# Fitting a minibinder to a PPE protein

How can a small pair of helices complement a surface that mixes charged side chains, aromatic rings and nonpolar patches? Covering nonpolar atoms is generally favorable, but a polar group taken out of water needs a new partner. That is the problem posed by a largely helical site on a PPE family domain-containing protein from Mycobacteriaceae.

Target sequence: MPETNLIIGENWPHYDETAYAREADSQRVYAEQSGTASQAALAAADYTKPSFQGAAGTELTQRLTDRHHAHTEDETRHHNVAGWLDLANQNITWAKNTMNTATTDYHRSYEDAARRAIEETWTQQQLRDVKAILVQQAQNKVASTRSAFDDNHAAIAAGIASGAPPVAPKSLPAAAITHPPGTVVEA

Starting binder, 66 residues: MTPEEQLAKLLRKSDRLLKKNDKLDAVFKALRAADTPSDPDKLTMDQMLEEYRKVRAAYEAEEAAD

The predicted pose of the binder on its target:
């Protein structure tokens, strides 16, 4: 479709959405590693407390308790990053689908206009003028989609950098979210 | 294995995991809000994925050597 390149222009998001989903899965594996280390440190601290008394035993118990907390913080961070990476996957997918729909809607609208041009005996210039309007409408949709995508991508990057719990970006439609943030199977 | 040996192994494994996660945290913090870096010390999200893979490979190599 020759108008596809005209409509999309340079707005196509050149990201591999599956790479982000795969890394989200890897981050969940790292969360499990950290959670296992956290529980092992806690169990060791509980063993040490009654078994190794005195100042040295107290220091060892505190060291293991500190490790338990550090590994728990890492576990939470990995889950948060996994959620943000799922949002990145969903944002890329949404933007690509929305841009493809804009081109499909253009072609459908132009086919309708071309049929009406024959039935109503439009001049060639009248059809060219309608085509130009339809192209501009599709271009506007693609440009606004790219702008929203960029805002969402930036918000996701900031979320990863901060380590905050994932939050769906404002400009990502709810229907695009197939893995809601913070979804964890109950232990 | 003795309880002392079990504790030593746990601490060694914990230290490696903490080191890995410290390196990953540095990668997270180097991430930019914009996809095109204007600062050579900052990463795009695609560059972040590659740095994660490098940190992961180093950790797995240390685990295999242990």
């Amino acid at each position: 479709m020759p108008e596809t390149n005209l409509i999309i222009g340079e707005n196509w998001p050149h990201y591999d959405e599956t790479a982000y989903a795969r890394e989200a899965d890897s981050q969940r594996v790292y969360a499990e590693q950290s959670g296992t280390a956290s529980q092992a440190a806690l169990a060791a601290a509980d063993y040490t407390k009654p078994s190794f008394q005195g100042a040295a035993g107290t220091e060892l118990t505190q060291r293991l308790t500190d490790r338990h907390h550090a590994h728990t913080e890492d576990e939470t961070r990995h889950h948060n990053v996994a959620g943000w990476l799922d949002l990145a996957n969903q944002n890329i997918t949404w933007a690509k689908n929305t841009m493809n729909t804009a081109t499909t809607d253009y072609h459908r609208s132009y086919e309708d206009a071309a049929r009406r041009a024959i039935e109503e005996t439009w001049t060639q210039q009248q059809l060219r003028d309608v085509k130009a309007i339809l192209v501009q409408q599709a271009q506007n949709k693609v440009a606004s989609t790219r702008s929203a995508f960029d805002d969402n991508h930036a918000a996701i990057a900031a979320g990863i950098a901060s380590g905050a719990p994932p939050v769906a970006p404002k400009s990502l439609p709810a229907a695009a979210i197939t893995h809601p943030p913070g979804t964890v199977v109950e232990a | 294995m003795t309880p002392e040996e079990q504790l030593a192994k746990l601490l060694r494994k914990s230290d490696r995991l903490l080191k890995k996660n410290d390196k990953l945290d540095a990668v997270f913090k180097a991430l930019r809000a914009a996809d095109t870096p204007s600062d050579p010390d900052k990463l795009t999200m695609d560059q972040m994925l590659e740095e994660y893979r490098k940190v992961r490979a180093a950790y797995e190599a240390e685990e295999a050597a242990d």

Every structure, gain, loss and tie described here is computed rather than measured. Each design is made from and compared with the working design, the best so far, and substitutions carry forward only where stated.

## 1. S14H

S14, in binder helix 1, hydrogen-bonds to target R67 and H71. What is the expected affinity change for S14H?

A large decrease. No reliable bound arrangement emerges. A histidine ring is probably too bulky for the space where serine makes its bonds.

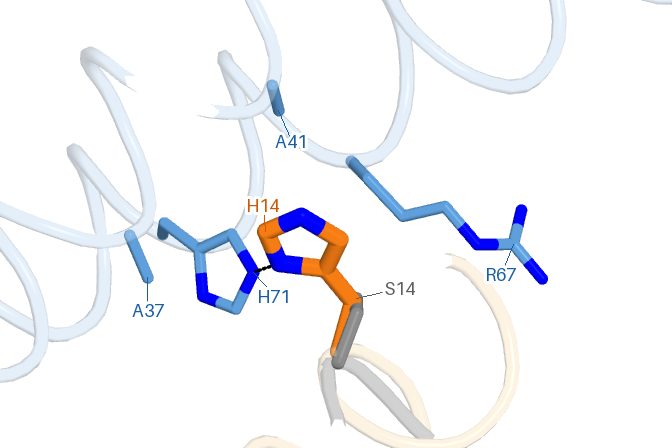
S14H beside target R67 and H71, with the old side chain gray, the new one orange and target residues blue. Each close-up shows one of several predicted models, with close polar atoms joined by dashes; only those that persist from model to model count as bonds in the text.

## 2. M48V

M48, in binder helix 2, rests against target I160. Is M48V predicted to bind more tightly than the working design?

No, less tightly. Valine makes no lasting contact, and binder R56 loses its hydrogen bond to target Y30. The branched side chain may lack methionine's reach and flexibility.

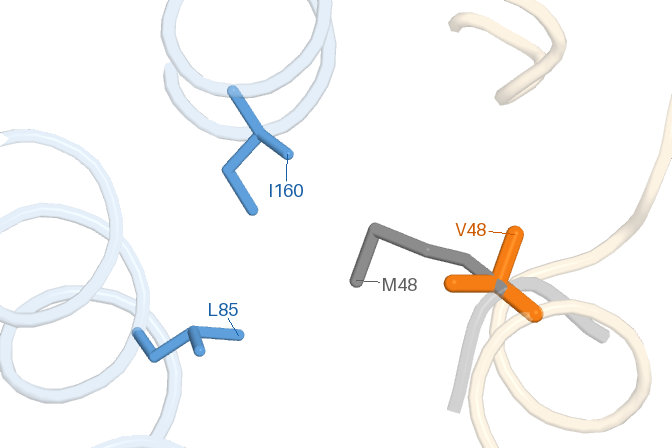
M48V near target L85 and I160.

## 3. N21I

Binder N21, in helix 1, hydrogen-bonds to target S34, D74 and H78. Does N21I make a better or a worse predicted binder?

A much worse one, with no dependable placement. Isoleucine cannot make those bonds and would probably leave polar groups buried without partners.

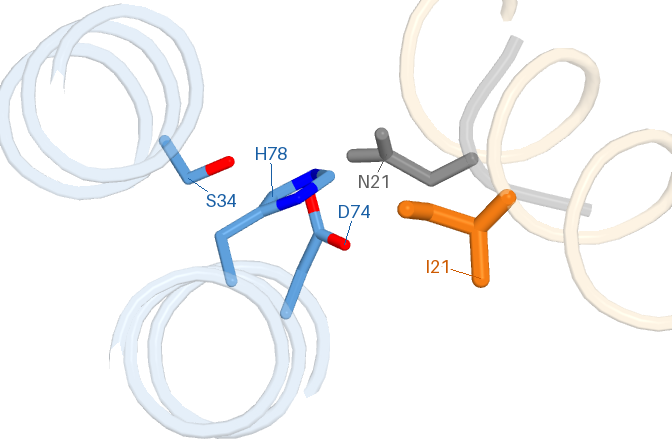
N21I among target S34, D74 and H78.

## 4. D46V

Binder D46, in helix 2, hydrogen-bonds to target Y20. Is D46V a predicted upgrade for binding?

No, a steep downgrade, and the complex becomes uncertain. Valine offers the tyrosine hydroxyl no partner, which may explain the loss.

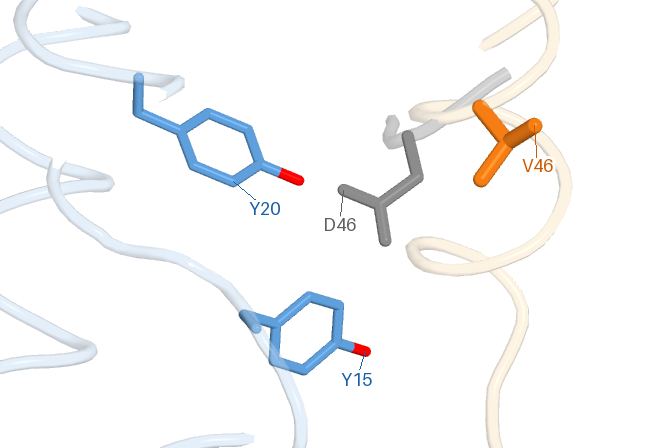
D46V laid onto the earlier design's pose, near target Y15 and Y20.

## 5. D15E

Binder D15, in helix 1, forms a salt bridge with target R67. What affinity change is expected from D15E?

A large decrease, without a trustworthy bound structure. Glutamate keeps the charge but adds a methylene, suggesting that the carboxylate's exact position matters.

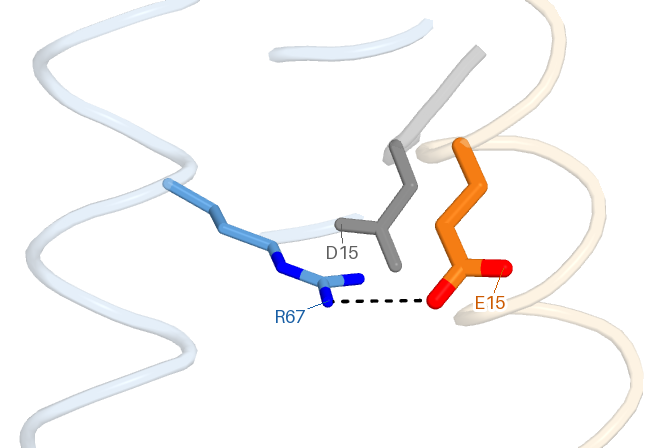
D15E beside target R67.

## 6. A33P

A33, in the binder's loop, has no consistent target contact. Is A33P modelled to bind more tightly?

Yes, far more tightly, and it joins the working design. Proline only grazes target A154 and A157. Binder Y52 gains contacts with target S26 and Y30, while binder M48 loses its packing against target I160 and binder R56 its bond to Y30. Proline may help by stiffening the loop.

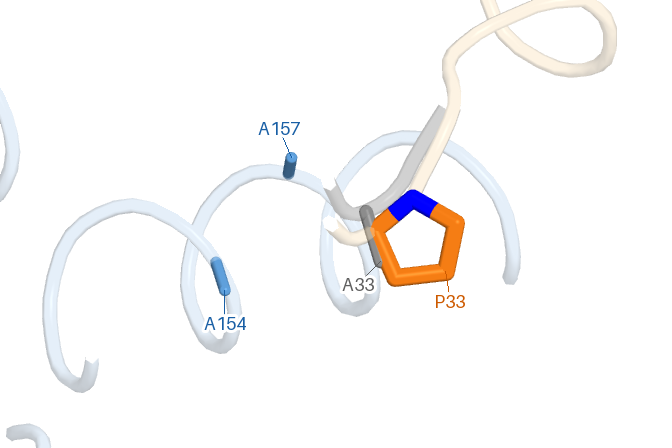
A33P near target A154 and A157.

## 7. K20N and D25L

In binder helix 1, K20 lies against target Y30 and hydrogen-bonds to Q33, while D25 pairs with target R77. Do K20N and D25L make a better or a worse predicted binder?

Neither; it stays comparable. N20 hydrogen-bonds to Y30, and L25 leans on R77. These contacts may offset those lost.

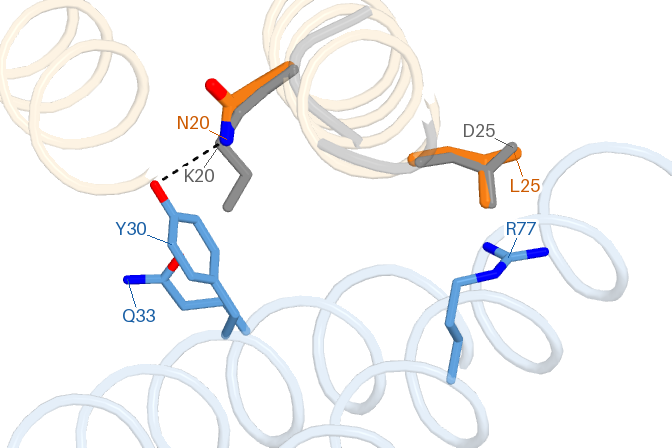
K20N and D25L with target Y30, Q33 and R77.

## 8. L17H and M48I

Binder L17, in helix 1, sits against target Q33 and H71, and binder M48 now just brushes target L85 and I160. Are L17H and M48I a predicted upgrade?

No, a severe downgrade, with no reliable placement. Burying polar histidine or introducing branched isoleucine could be responsible; their effects cannot be separated.

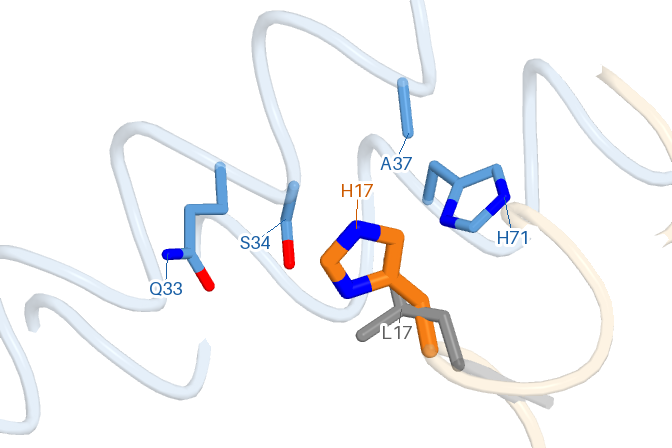
L17H near target Q33 and H71.

## 9. M45F

Binder M45, in helix 2, nestles among target Y20, H153, I156 and A157. How is M45F expected to change affinity?

It lowers it. Phenylalanine keeps those neighbors and adds target I160, so the contacts do not explain the loss. Flexible methionine may simply fit better.

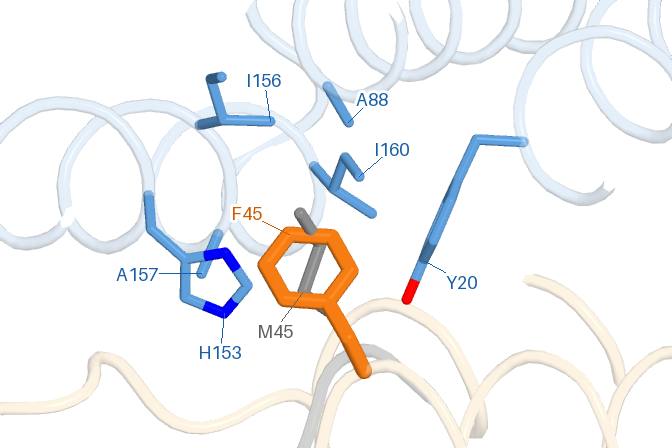
M45F among target Y20, H153, I156, A157 and I160.

## 10. F28N

Binder F28, late in helix 1, touches target V81 and I160. Is F28N predicted to bind more tightly?

Yes, and it is kept. Asparagine retains only I160, but binder M48 regains that residue, binder N21 settles against target H78, and binder D46 adds a backbone hydrogen bond with target Y20. Although binder Y52 loses its recent contacts, removing the ring may improve the overall seating.

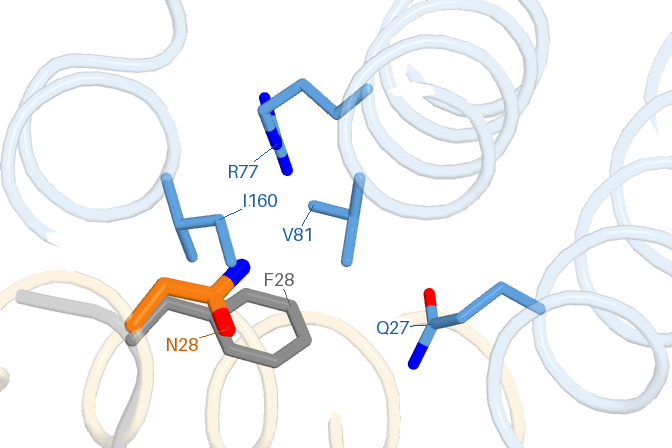
F28N near target V81 and I160.

## 11. L11E

Binder L11, in helix 1, lies against target L64 and R67, with a backbone hydrogen bond to R67. Does L11E improve or worsen predicted binding?

Neither. Glutamate keeps the packing and forms salt bridges with target R63 and R67, but the cost of stripping water from these charges may cancel the gain.

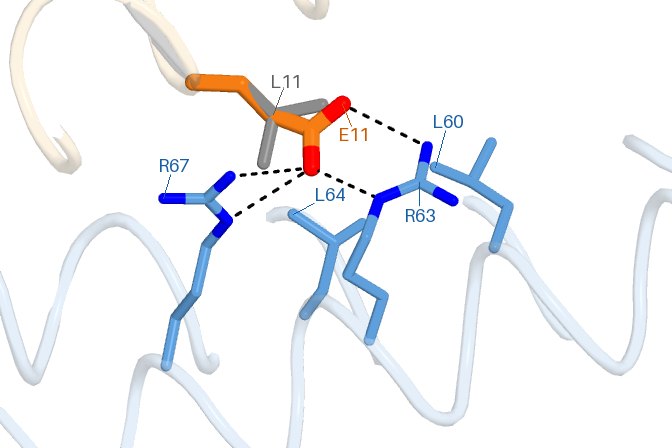
L11E beside target R63, L64 and R67.

## 12. R56A

Binder R56, in helix 2, forms a salt bridge with target E23, and both rests on and hydrogen-bonds to target Y30. Is R56A a computed upgrade for binding?

No, a large downgrade, leaving no convincing bound arrangement. Alanine cannot supply these interactions, which seem to matter in this working design.

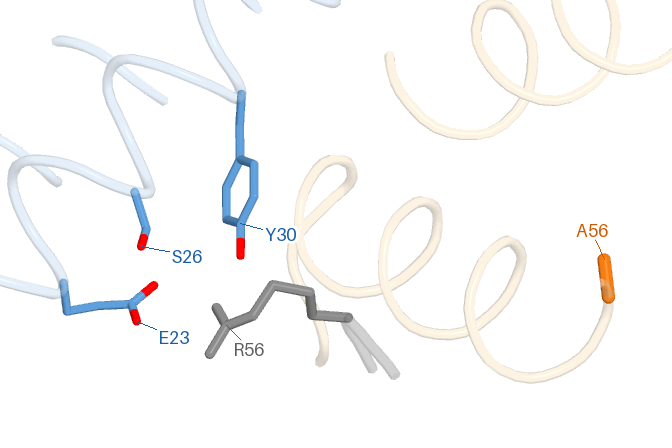
R56A laid onto the earlier design's pose, near target E23, S26 and Y30.

## 13. K20F and R32D

Binder K20 hydrogen-bonds to target Q33, and R32, in the binder's loop, skims target A157. What is the expected affinity change for K20F with R32D?

An increase, and both carry forward. F20 lies against target Y30, which binder R56 stops resting on. D32 still skims A157, and binder D35 gains contact with target H153. Aromatic packing or the altered loop charge could help, but neither substitution is tested alone.

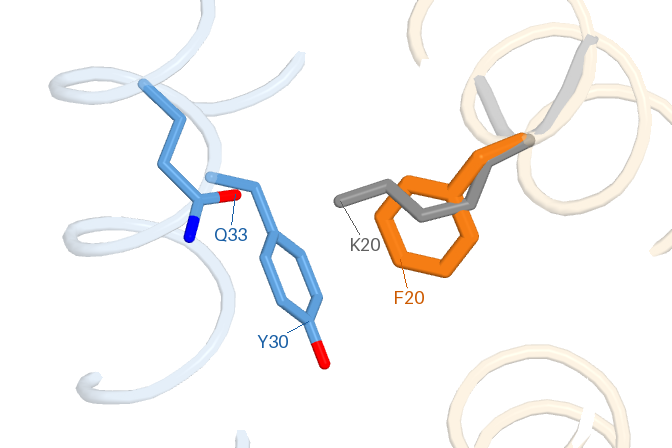
K20F beside target Y30 and Q33.

## 14. D25I

Binder D25 both touches target R77 and forms a salt bridge with it. Is D25I predicted to bind more tightly?

No, about as tightly. Isoleucine stays against R77, suggesting, as leucine did, that nonpolar contact can replace this charge pair.

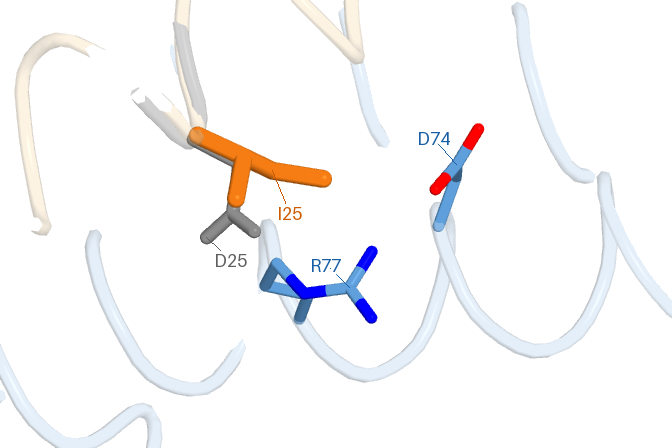
D25I near target D74 and R77.

## 15. L17P and P33G

Binder L17 contacts target H71, and binder P33 now meets target A158. Do L17P and P33G give a better or a worse predicted binder?

A far worse one. P17 hardly reaches H71, G33 has no stable contact, and binder S14 loses its bond to H71. Proline may distort the helix, glycine may loosen the loop, or both.

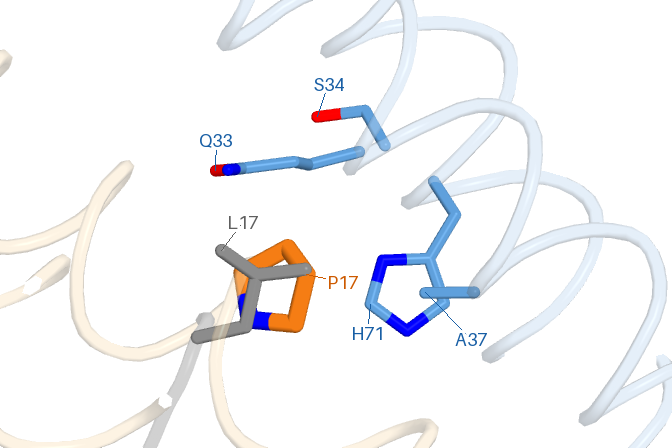
L17P near target Q33 and H71.

## 16. L10M and R56V

Binder L10, in helix 1, covers target A40, while binder R56 bonds to target E23 and Y30. Are L10M and R56V an expected upgrade?

No, a sideways move. M10 lightly touches target A40, A41, A44 and L64, and V56 grazes Y30. The contacts do not explain the contrast with R56A. Valine, M10 or the previously added F20 might compensate, so arginine is not always required.

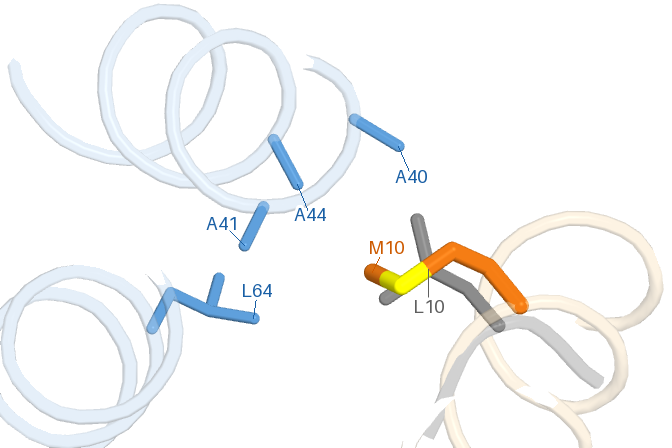
L10M near target A40, A41, A44 and L64.

## 17. S14K

Binder S14 still hydrogen-bonds to target R67 and H71. What affinity change is expected from S14K?

A decrease. Lysine loses both bonds and lies against target A37, while binder L11 loses its backbone bond with R67. As with histidine, a larger side chain seems unable to do serine's job.

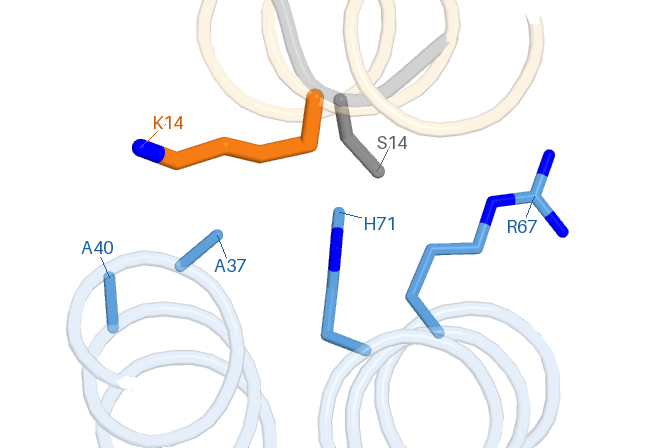
S14K near target A37, R67 and H71.

## 18. L49F

Binder L49, in helix 2, fits against target A19, Y20 and E23. Is L49F modelled to bind more tightly?

No, about as tightly. The ring also reaches target L85, but binder D46 and M48 lose some target contacts, perhaps cancelling the benefit.

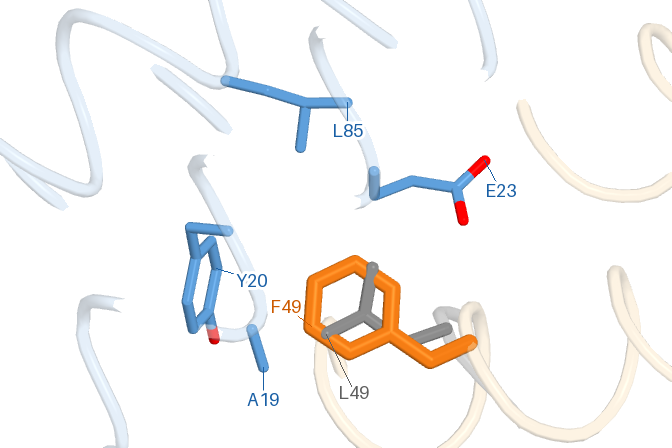
L49F among target A19, Y20, E23 and L85.

## What this target wants

The best design carries A33P, F28N, K20F and R32D, and is predicted to bind far better than the start.

Final sequence: MTPEEQLAKLLRKSDRLLKFNDKLDAVNKALDPADTPSDPDKLTMDQMLEEYRKVRAAYEAEEAAD

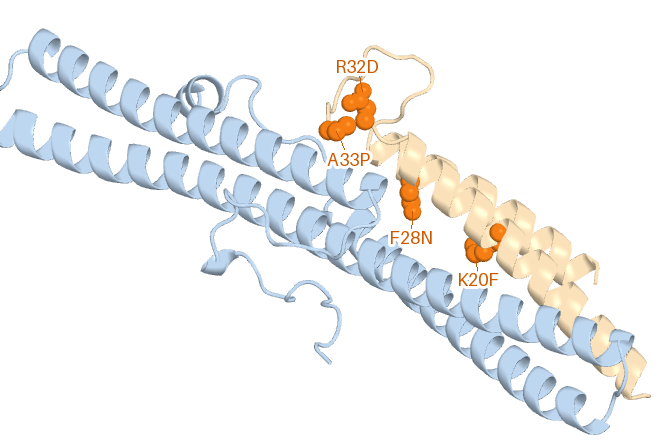
The final complex, with the target pale blue, the binder pale orange and side chains that differ from the start as orange spheres.

Along binder helix 1, the predictions favor short, precisely placed polar side chains: S14 for target R67 and H71, D15 for R67, and N21 for target S34, D74 and H78. On helix 2, they favor D46 for target Y20 and flexible methionines at 45 and 48. Binder R56, facing target E23 and Y30, is the safer choice, though its importance appears to depend on context.

They also favor proline at binder position 33, asparagine over phenylalanine at 28, and F20 together with D32. Positions 11, 25 and 49 tolerate the alternatives tried. The predictions argue against enlarging 14 or 15, making 21 or 46 nonpolar, and pairing a helix proline at 17 with a loop glycine at 33.